Side-chain swaps in a minibinder against a DUF3301 domain-containing protein

The target was a DUF3301 domain-containing protein from a Cellvibrionales bacterium.

Target sequence: MSLSIYHILFLSLGLLLGWYFFSELKVRELTLQAARKHCQLMQVQLLDQSVGLYRVWFKRGADKRLHWWRNYQFEFTSTGEERYQGFIIVLGNRVESIDLGVHKFPDQEN

Starting binder sequence: HLLALLIRRHNREMIRYRRQQRRQRRAARAARRAARAAAAPQMPPEELLEAERRDIIEDVNDQIEESQDEIQEIFVEMFALLLELAQ

Folding the sequences together gives this model.
Amino acid sequence: MSLSIYHILFLSLGLLLGWYFFSELKVRELTLQAARKHCQLMQVQLLDQSVGLYRVWFKRGADKRLHWWRNYQFEFTSTGEERYQGFIIVLGNRVESIDLGVHKFPDQEN
Amino acid sequence: HLLALLIRRHNREMIRYRRQQRRQRRAARAARRAARAAAAPQMPPEELLEAERRDIIEDVNDQIEESQDEIQEIFVEMFALLLELAQ
């Protein structure tokens, strides 16, 4: 049994995969936090306390940096009886925008 | 051994630089929030909501960057140790 260059390369690959896996988990956790705060600001209630991955896209622009584009979906309610969908766009490790879909505003009726 | 030391040094310098930039961004954001709070009675509600929405996104992005630095610190140390064992 010997420690070859092959074993070192395998361990390095495992560390790289672990690095990306833990990074993705943390981005997902913090993206949920952003959705929670945005719902509080817009006076709507976040449902399910989670975000689901809706769409994944790679941007390959000729003049732009390579980006890992992710669109997370969450659900919220403004009236307590209907469910609406919101979306969070994350580029790389950065939240770009939070967008609420069509919904009724809470103060529109009283 | 020497390569491992250079990797650790470079990593610490990068993390220190990013931490300093985050500190500056947080201070600027805090100043904007304080100014907005003082001007709030005279501002339209739509403008207040948009400004706070932007600050929420900036706060979360700083938290993400901070978490990525913590993870990078751990994994770069593990790579440095692997290099030392490979010698």

All structures and outcomes here were computed, and no affinity was measured.

1. The first mutant applied p.Phe75Tyr and p.Leu82Gln to the starting binder, which was the incumbent, or best design so far. Binder Phe75 had rested against target Leu15, Gly18, Trp19 and Phe22, and binder Leu82 against target Leu11 and Ser12. The mutant's predicted affinity was maintained, so the incumbent stayed. Tyr75 kept the ring's neighbours and added a hydrogen bond to the target's Gly18 backbone, while Gln82 traded packing for hydrogen bonds to target Ser12 and the Ile8 backbone. These bonds may only have repaid the cost of taking polar groups out of water.

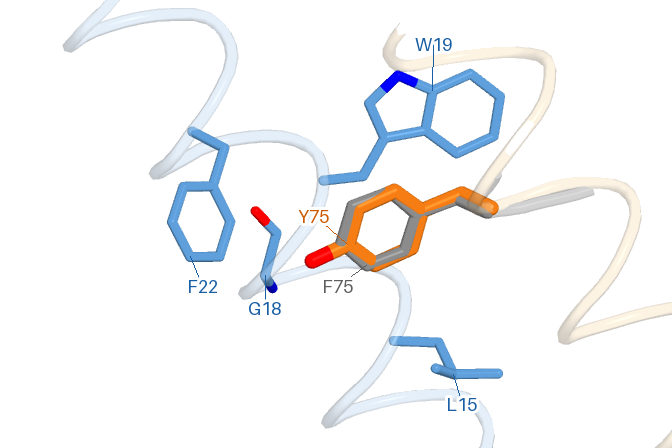
The p.Phe75Tyr swap beside target Leu15, Gly18, Trp19 and Phe22, with the old side chain gray, the new one orange and target residues blue. The close-ups each come from a single predicted structure, whose polar contacts are dashed; a bond that most other predictions lack is treated as absent in the text.

2. This mutant paired p.Phe75Tyr with p.Phe79Tyr. One helical turn beyond Phe75, binder Phe79 had touched target Ser12, Leu15, Leu16 and Trp19. Computed against the incumbent, the pair was flat for binding and was dropped. Tyr75 behaved as before, while Tyr79 hydrogen-bonded to the backbone of target Ser12 and Leu16 but left Trp19. This largely hydrophobic target helix seemed to accept hydroxyls without rewarding them.

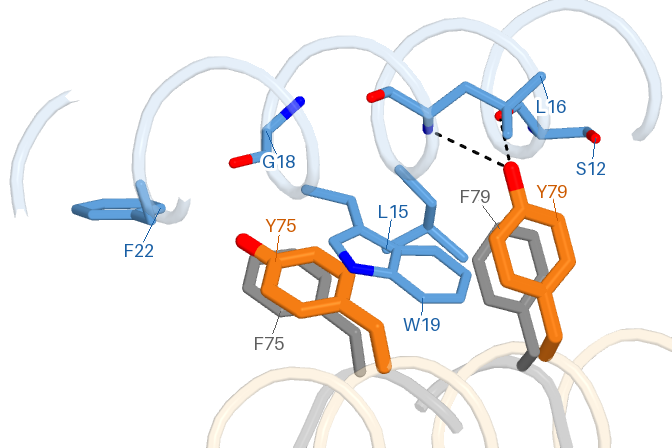
The p.Phe75Tyr and p.Phe79Tyr swaps with target Ser12, Leu15, Leu16, Gly18, Trp19 and Phe22.

3. The swaps p.Glu52Asp and p.Ala86Ile lay near opposite ends of the binder's second helix, where Glu52 had met target Leu41 and Ala86 had met target Ile8. The predicted outcome was no change in affinity, and neither was kept. Each new residue retained its partner, though binder Leu82 lost touch with target Ser12. The larger isoleucine reached nothing new, which may explain why its bulk brought no evident benefit.

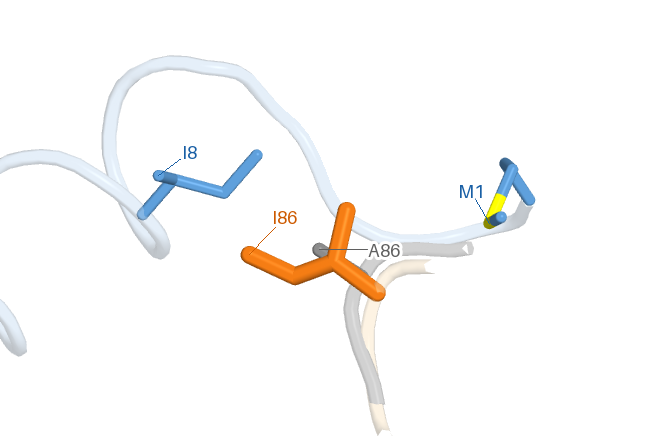
The p.Ala86Ile swap near target Met1 and Ile8.

4. The single swap p.Asn61Phe replaced a binder residue that had lain against target Arg94 and Val95 and hydrogen-bonded to the Val95 backbone. Predicted engagement of the target was greatly reduced, and the incumbent stayed. The mutant could not be placed reliably, so its contacts were unknown. Phenylalanine's side chain cannot make that hydrogen bond, and its ring was probably too large to sit so close to the target's strand.

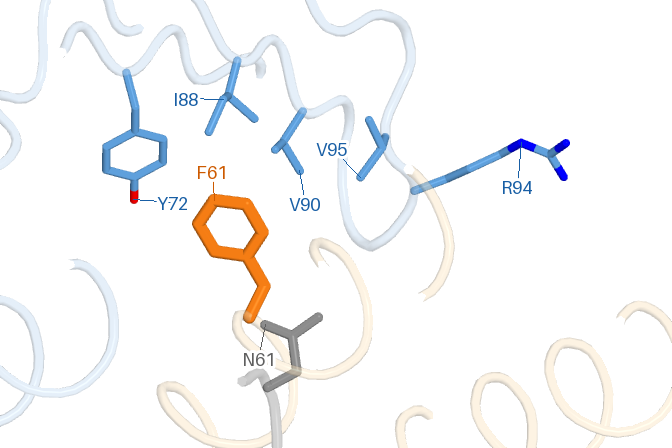
The p.Asn61Phe swap with target Tyr72, Ile88, Val90, Arg94 and Val95.

5. Here p.Glu52Trp accompanied p.Phe75Arg, changing the binder's contact with target Leu41 and its ring beside target Leu15, Trp19 and Phe22. On this prediction, the pair would make binding much weaker, and it was discarded. No trustworthy bound arrangement emerged. Placing arginine's charge among hydrophobic side chains was a plausible cause, but the bulky tryptophan could also have contributed.

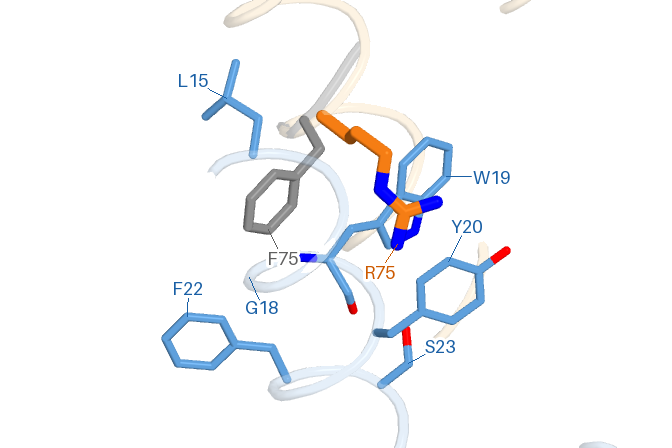
The p.Phe75Arg swap, laid onto the incumbent's pose, with target Leu15, Gly18, Trp19, Tyr20, Phe22 and Ser23.

6. The swaps p.Ile57Pro and p.Phe75Pro both fell in the binder's second helix. Ile57 had leaned on the target's strand residues Val95 and Ile98, and Phe75 on the helix around target Trp19. Predicted affinity decreased sharply, leaving the incumbent in place. The binding geometry was again uncertain. Proline lacks the amide hydrogen that a helix needs, so either swap might have distorted the binder as well as removing hydrophobic surface.

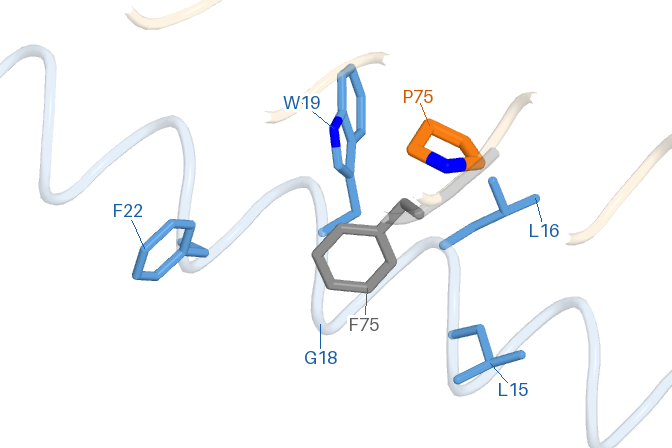
The p.Phe75Pro swap with target Leu15, Leu16, Gly18, Trp19 and Phe22.

7. This mutant combined p.Glu52Lys, a charge reversal beside target Leu41, with p.Phe79Tyr, where the binder's ring had spanned target Ser12, Leu15, Leu16 and Trp19. The computed comparison came out level for binding, and the incumbent stayed. Lys52 still touched Leu41, and Tyr79 repeated its hydrogen bonds to the target backbone. Since glutamate, aspartate and lysine were all tolerated at binder position 52, the sign of its charge probably mattered little.

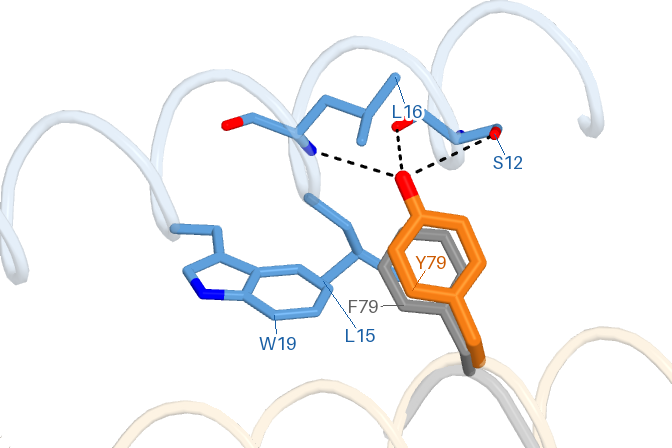
The p.Phe79Tyr swap with target Ser12, Leu15, Leu16 and Trp19.

8. The swaps p.Val60Ile and p.Gln68Met altered the middle of the binding helix. Binder Val60 had touched target Leu30 and Ala34, while binder Gln68 had touched target Ser23 and Asn93 and hydrogen-bonded to Ser23. The prediction was a gain of affinity, and the mutant became the incumbent. Ile60 met target Gln33 and Ala34, and Met68 gave up the hydrogen bonding but lay against target Ser23, Lys26 and Asn93. Added nonpolar surface may have filled this region better, though neither swap was tested alone.

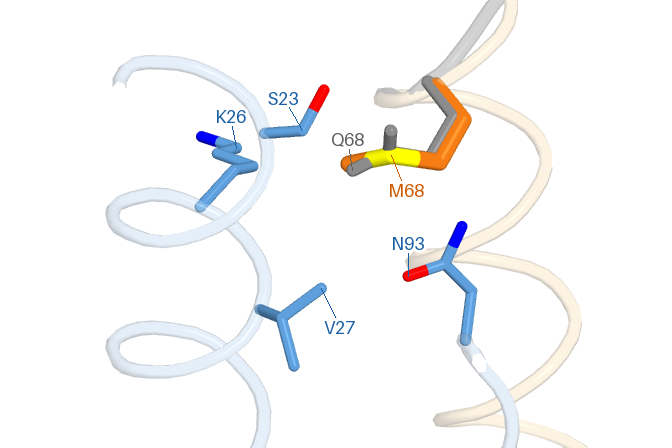
The p.Gln68Met swap with target Ser23, Lys26, Val27 and Asn93.

9. The next swaps were p.Ile60Met and p.Leu85Thr. Binder Ile60 had contacted target Gln33 and Ala34, whereas binder Leu85 had only grazed target Met1 and Leu3. Predicted engagement was reduced relative to the incumbent, so both were dropped. Met60 kept Ala34 and exchanged Gln33 for target Val95, and Thr85 settled against Leu3. Elsewhere, binder Ile57 gained target Ser97 and binder Phe79 lost target Trp19. Position 60 may have suited a compact, branched side chain better, but the threonine's share was unknown.

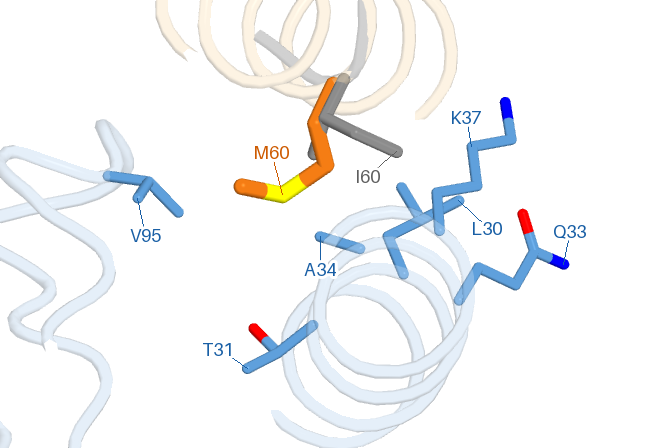
The p.Ile60Met swap with target Leu30, Thr31, Gln33, Ala34, Lys37 and Val95.

10. This mutant joined p.Phe75Tyr, at the ring facing target Trp19 and Phe22, to p.Leu85Glu, at the binder's faint contact with target Met1 and Leu3. By this prediction, the pair would leave binding no different, and it was not retained. Tyr75 again hydrogen-bonded to the target's Gly18 backbone, and Glu85 merely brushed Leu3. Position 85 probably lay far enough toward the rim for a charge to stay in water.

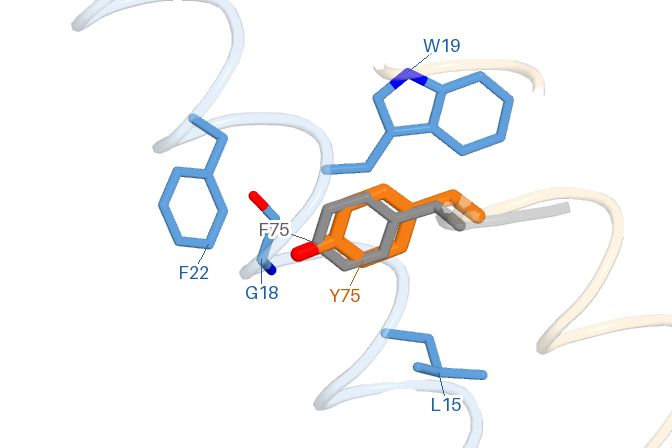
The p.Phe75Tyr swap with target Leu15, Gly18, Trp19 and Phe22.

11. The lone swap p.Ile56Glu changed a binder residue that had nestled against target Lys37 and Leu41. The mutant's modelled affinity decreased, and the incumbent stayed. Glu56 hydrogen-bonded to target His38 but lost isoleucine's packing and formed no salt bridge with Lys37. Binder Leu49 also parted from target Leu41 and Met42, and binder Glu52 from Leu41. The carboxylate apparently loosened a hydrophobic cluster that was worth more than the new bond.

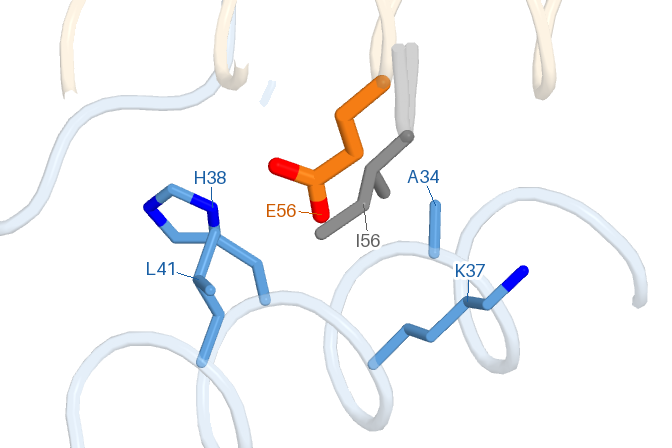
The p.Ile56Glu swap with target Ala34, Lys37, His38 and Leu41.

12. The swaps p.Gln63Glu and p.Ile64Met changed adjacent binder residues. Both had touched target Leu30, and Ile64 had also reached target Asn93. Computed against the incumbent, the outcome was positive for binding, and both were carried forward. Glu63 stayed against Leu30, while Met64 kept the old neighbours and added target Val27. Methionine's longer, flexible chain may have reached further between the target's helix and loop. Glu63 might also have helped, since the target had positive charges nearby, although it made no salt bridge.

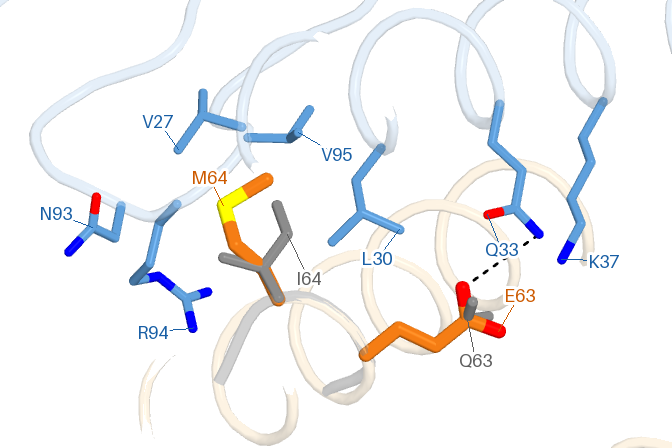
The p.Ile64Met and p.Gln63Glu swaps with target Val27, Leu30, Gln33, Lys37, Asn93, Arg94 and Val95.

13. With p.Asn61Ser, the change fell again on the binder residue that touched target Arg94 and Val95 and hydrogen-bonded to the Val95 backbone. The predicted result was higher affinity, making this mutant the incumbent. Ser61 preserved that bond and the Arg94 contact. Binder Ile60 now reached Val95, and binder Asp62 formed a salt bridge with Arg94, although binder Arg25 also came near that like charge. A smaller polar residue probably let the helix settle closer to the strand, consistent with the loss predicted for phenylalanine.

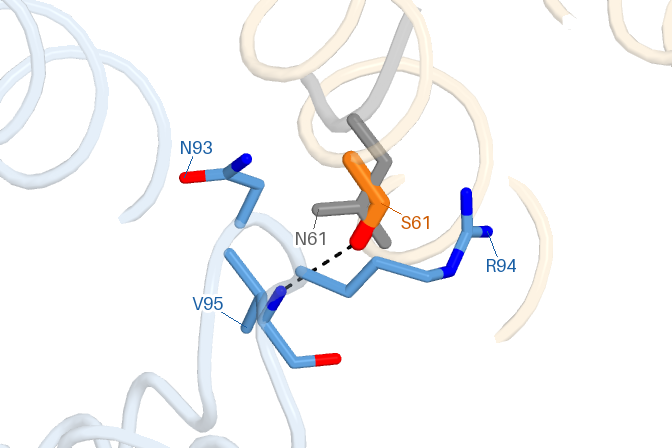
The p.Asn61Ser swap with target Asn93, Arg94 and Val95.

14. The swap p.Phe79Leu removed a binder ring that, in the current incumbent, touched target Ser12 and Leu15. Its predicted effect left engagement comparable, and phenylalanine was retained. Leu79 kept Leu15 and exchanged Ser12 for target Trp19. Together with the tyrosine mutants, this suggested that the site accepted several sizeable side chains and did not require a ring.

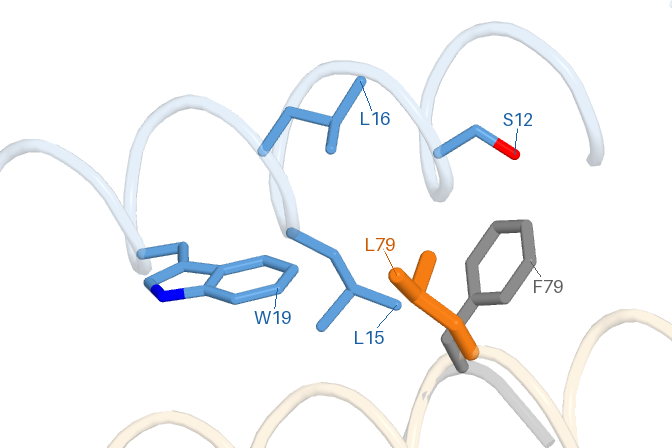
The p.Phe79Leu swap with target Ser12, Leu15, Leu16 and Trp19.

15. This mutant combined p.Arg53Lys with p.Phe79Leu. Binder Arg53 had touched target His38, hydrogen-bonded to the Ile98 backbone and formed a salt bridge with Asp99, while binder Phe79 had touched target Ser12 and Leu15. The pair was predicted to make binding no different and was dropped. Lys53 lost those polar links but lay along target His38, Leu41 and Met42. Leu79 only skimmed Leu15, and binder Ile57 gained target Ser97. The new packing may have offset the lost salt bridge.

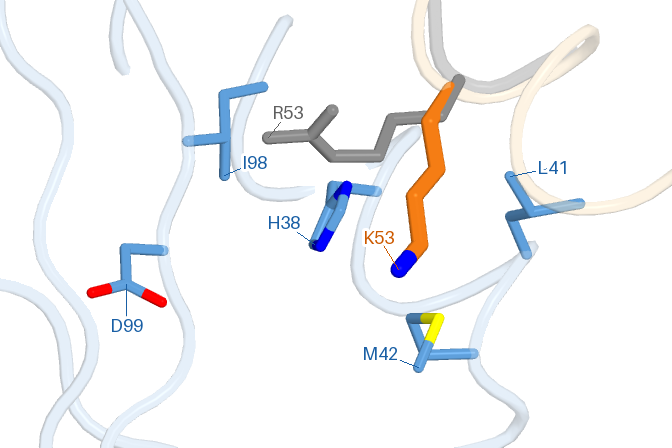
The p.Arg53Lys swap with target His38, Leu41, Met42, Ile98 and Asp99.

16. The swap p.Ile56Leu moved the branch point of the binder side chain that met target Lys37 and Leu41. Predicted affinity was maintained, and isoleucine stayed. Leu56 contacted target Lys37 and His38, binder Arg53 gained target Leu41 and Met42, and binder Ile60 lost target Leu30. Set beside the glutamate result, this suggested that hydrophobic character mattered more here than exact shape.

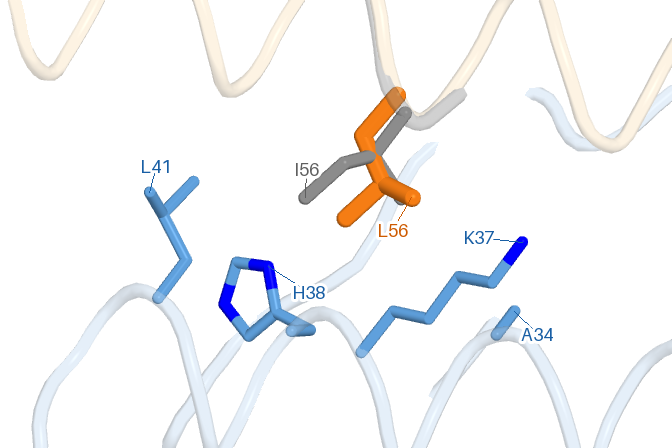
The p.Ile56Leu swap with target Ala34, Lys37, His38 and Leu41.

The best design overall was mutant 13, carrying p.Val60Ile, p.Asn61Ser, p.Gln63Glu, p.Ile64Met and p.Gln68Met. It was predicted to bind far better than the starting binder, with a confidently modelled interface.

Final binder sequence: HLLALLIRRHNREMIRYRRQQRRQRRAARAARRAARAAAAPQMPPEELLEAERRDIIEDISDEMEESMDEIQEIFVEMFALLLELAQ

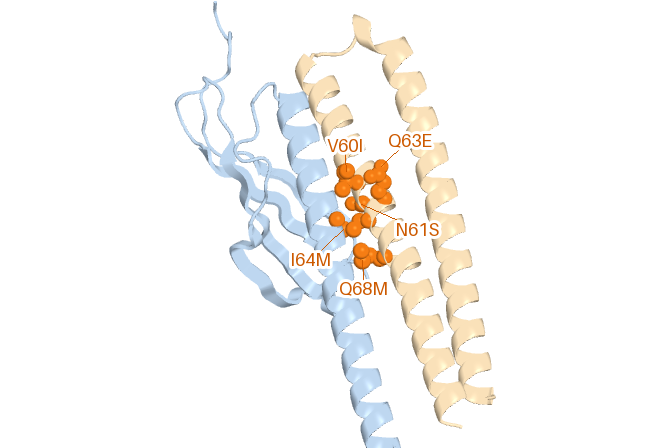
The whole final complex, with the target pale blue, the binder pale orange and side chains that differ from the start as orange spheres.

For this target, the predictions favored a long, unbroken binder helix with a largely hydrophobic face. The gains came in its middle: a small hydrogen-bonding serine at 61 against the target's Val95 backbone and, as parts of paired swaps, isoleucine at 60, glutamate at 63 and methionines at 64 and 68 along target Ser23 to Ala34. On one flank, binder position 56 favored an aliphatic side chain near target Lys37 and Leu41, while Ile57 covered target Val95 and Ile98. On the other, binder position 75 accepted either phenylalanine or tyrosine against target Trp19 and Phe22, and position 79 also accepted leucine. Extra hydrogen bonds there brought no predicted gain.

The predictions argued most directly against a bulky ring at binder position 61 and a carboxylate at 56. Prolines within the helix, arginine at 75 with tryptophan at 52, and methionine at 60 with threonine at 85 were also disfavored, though only as pairs.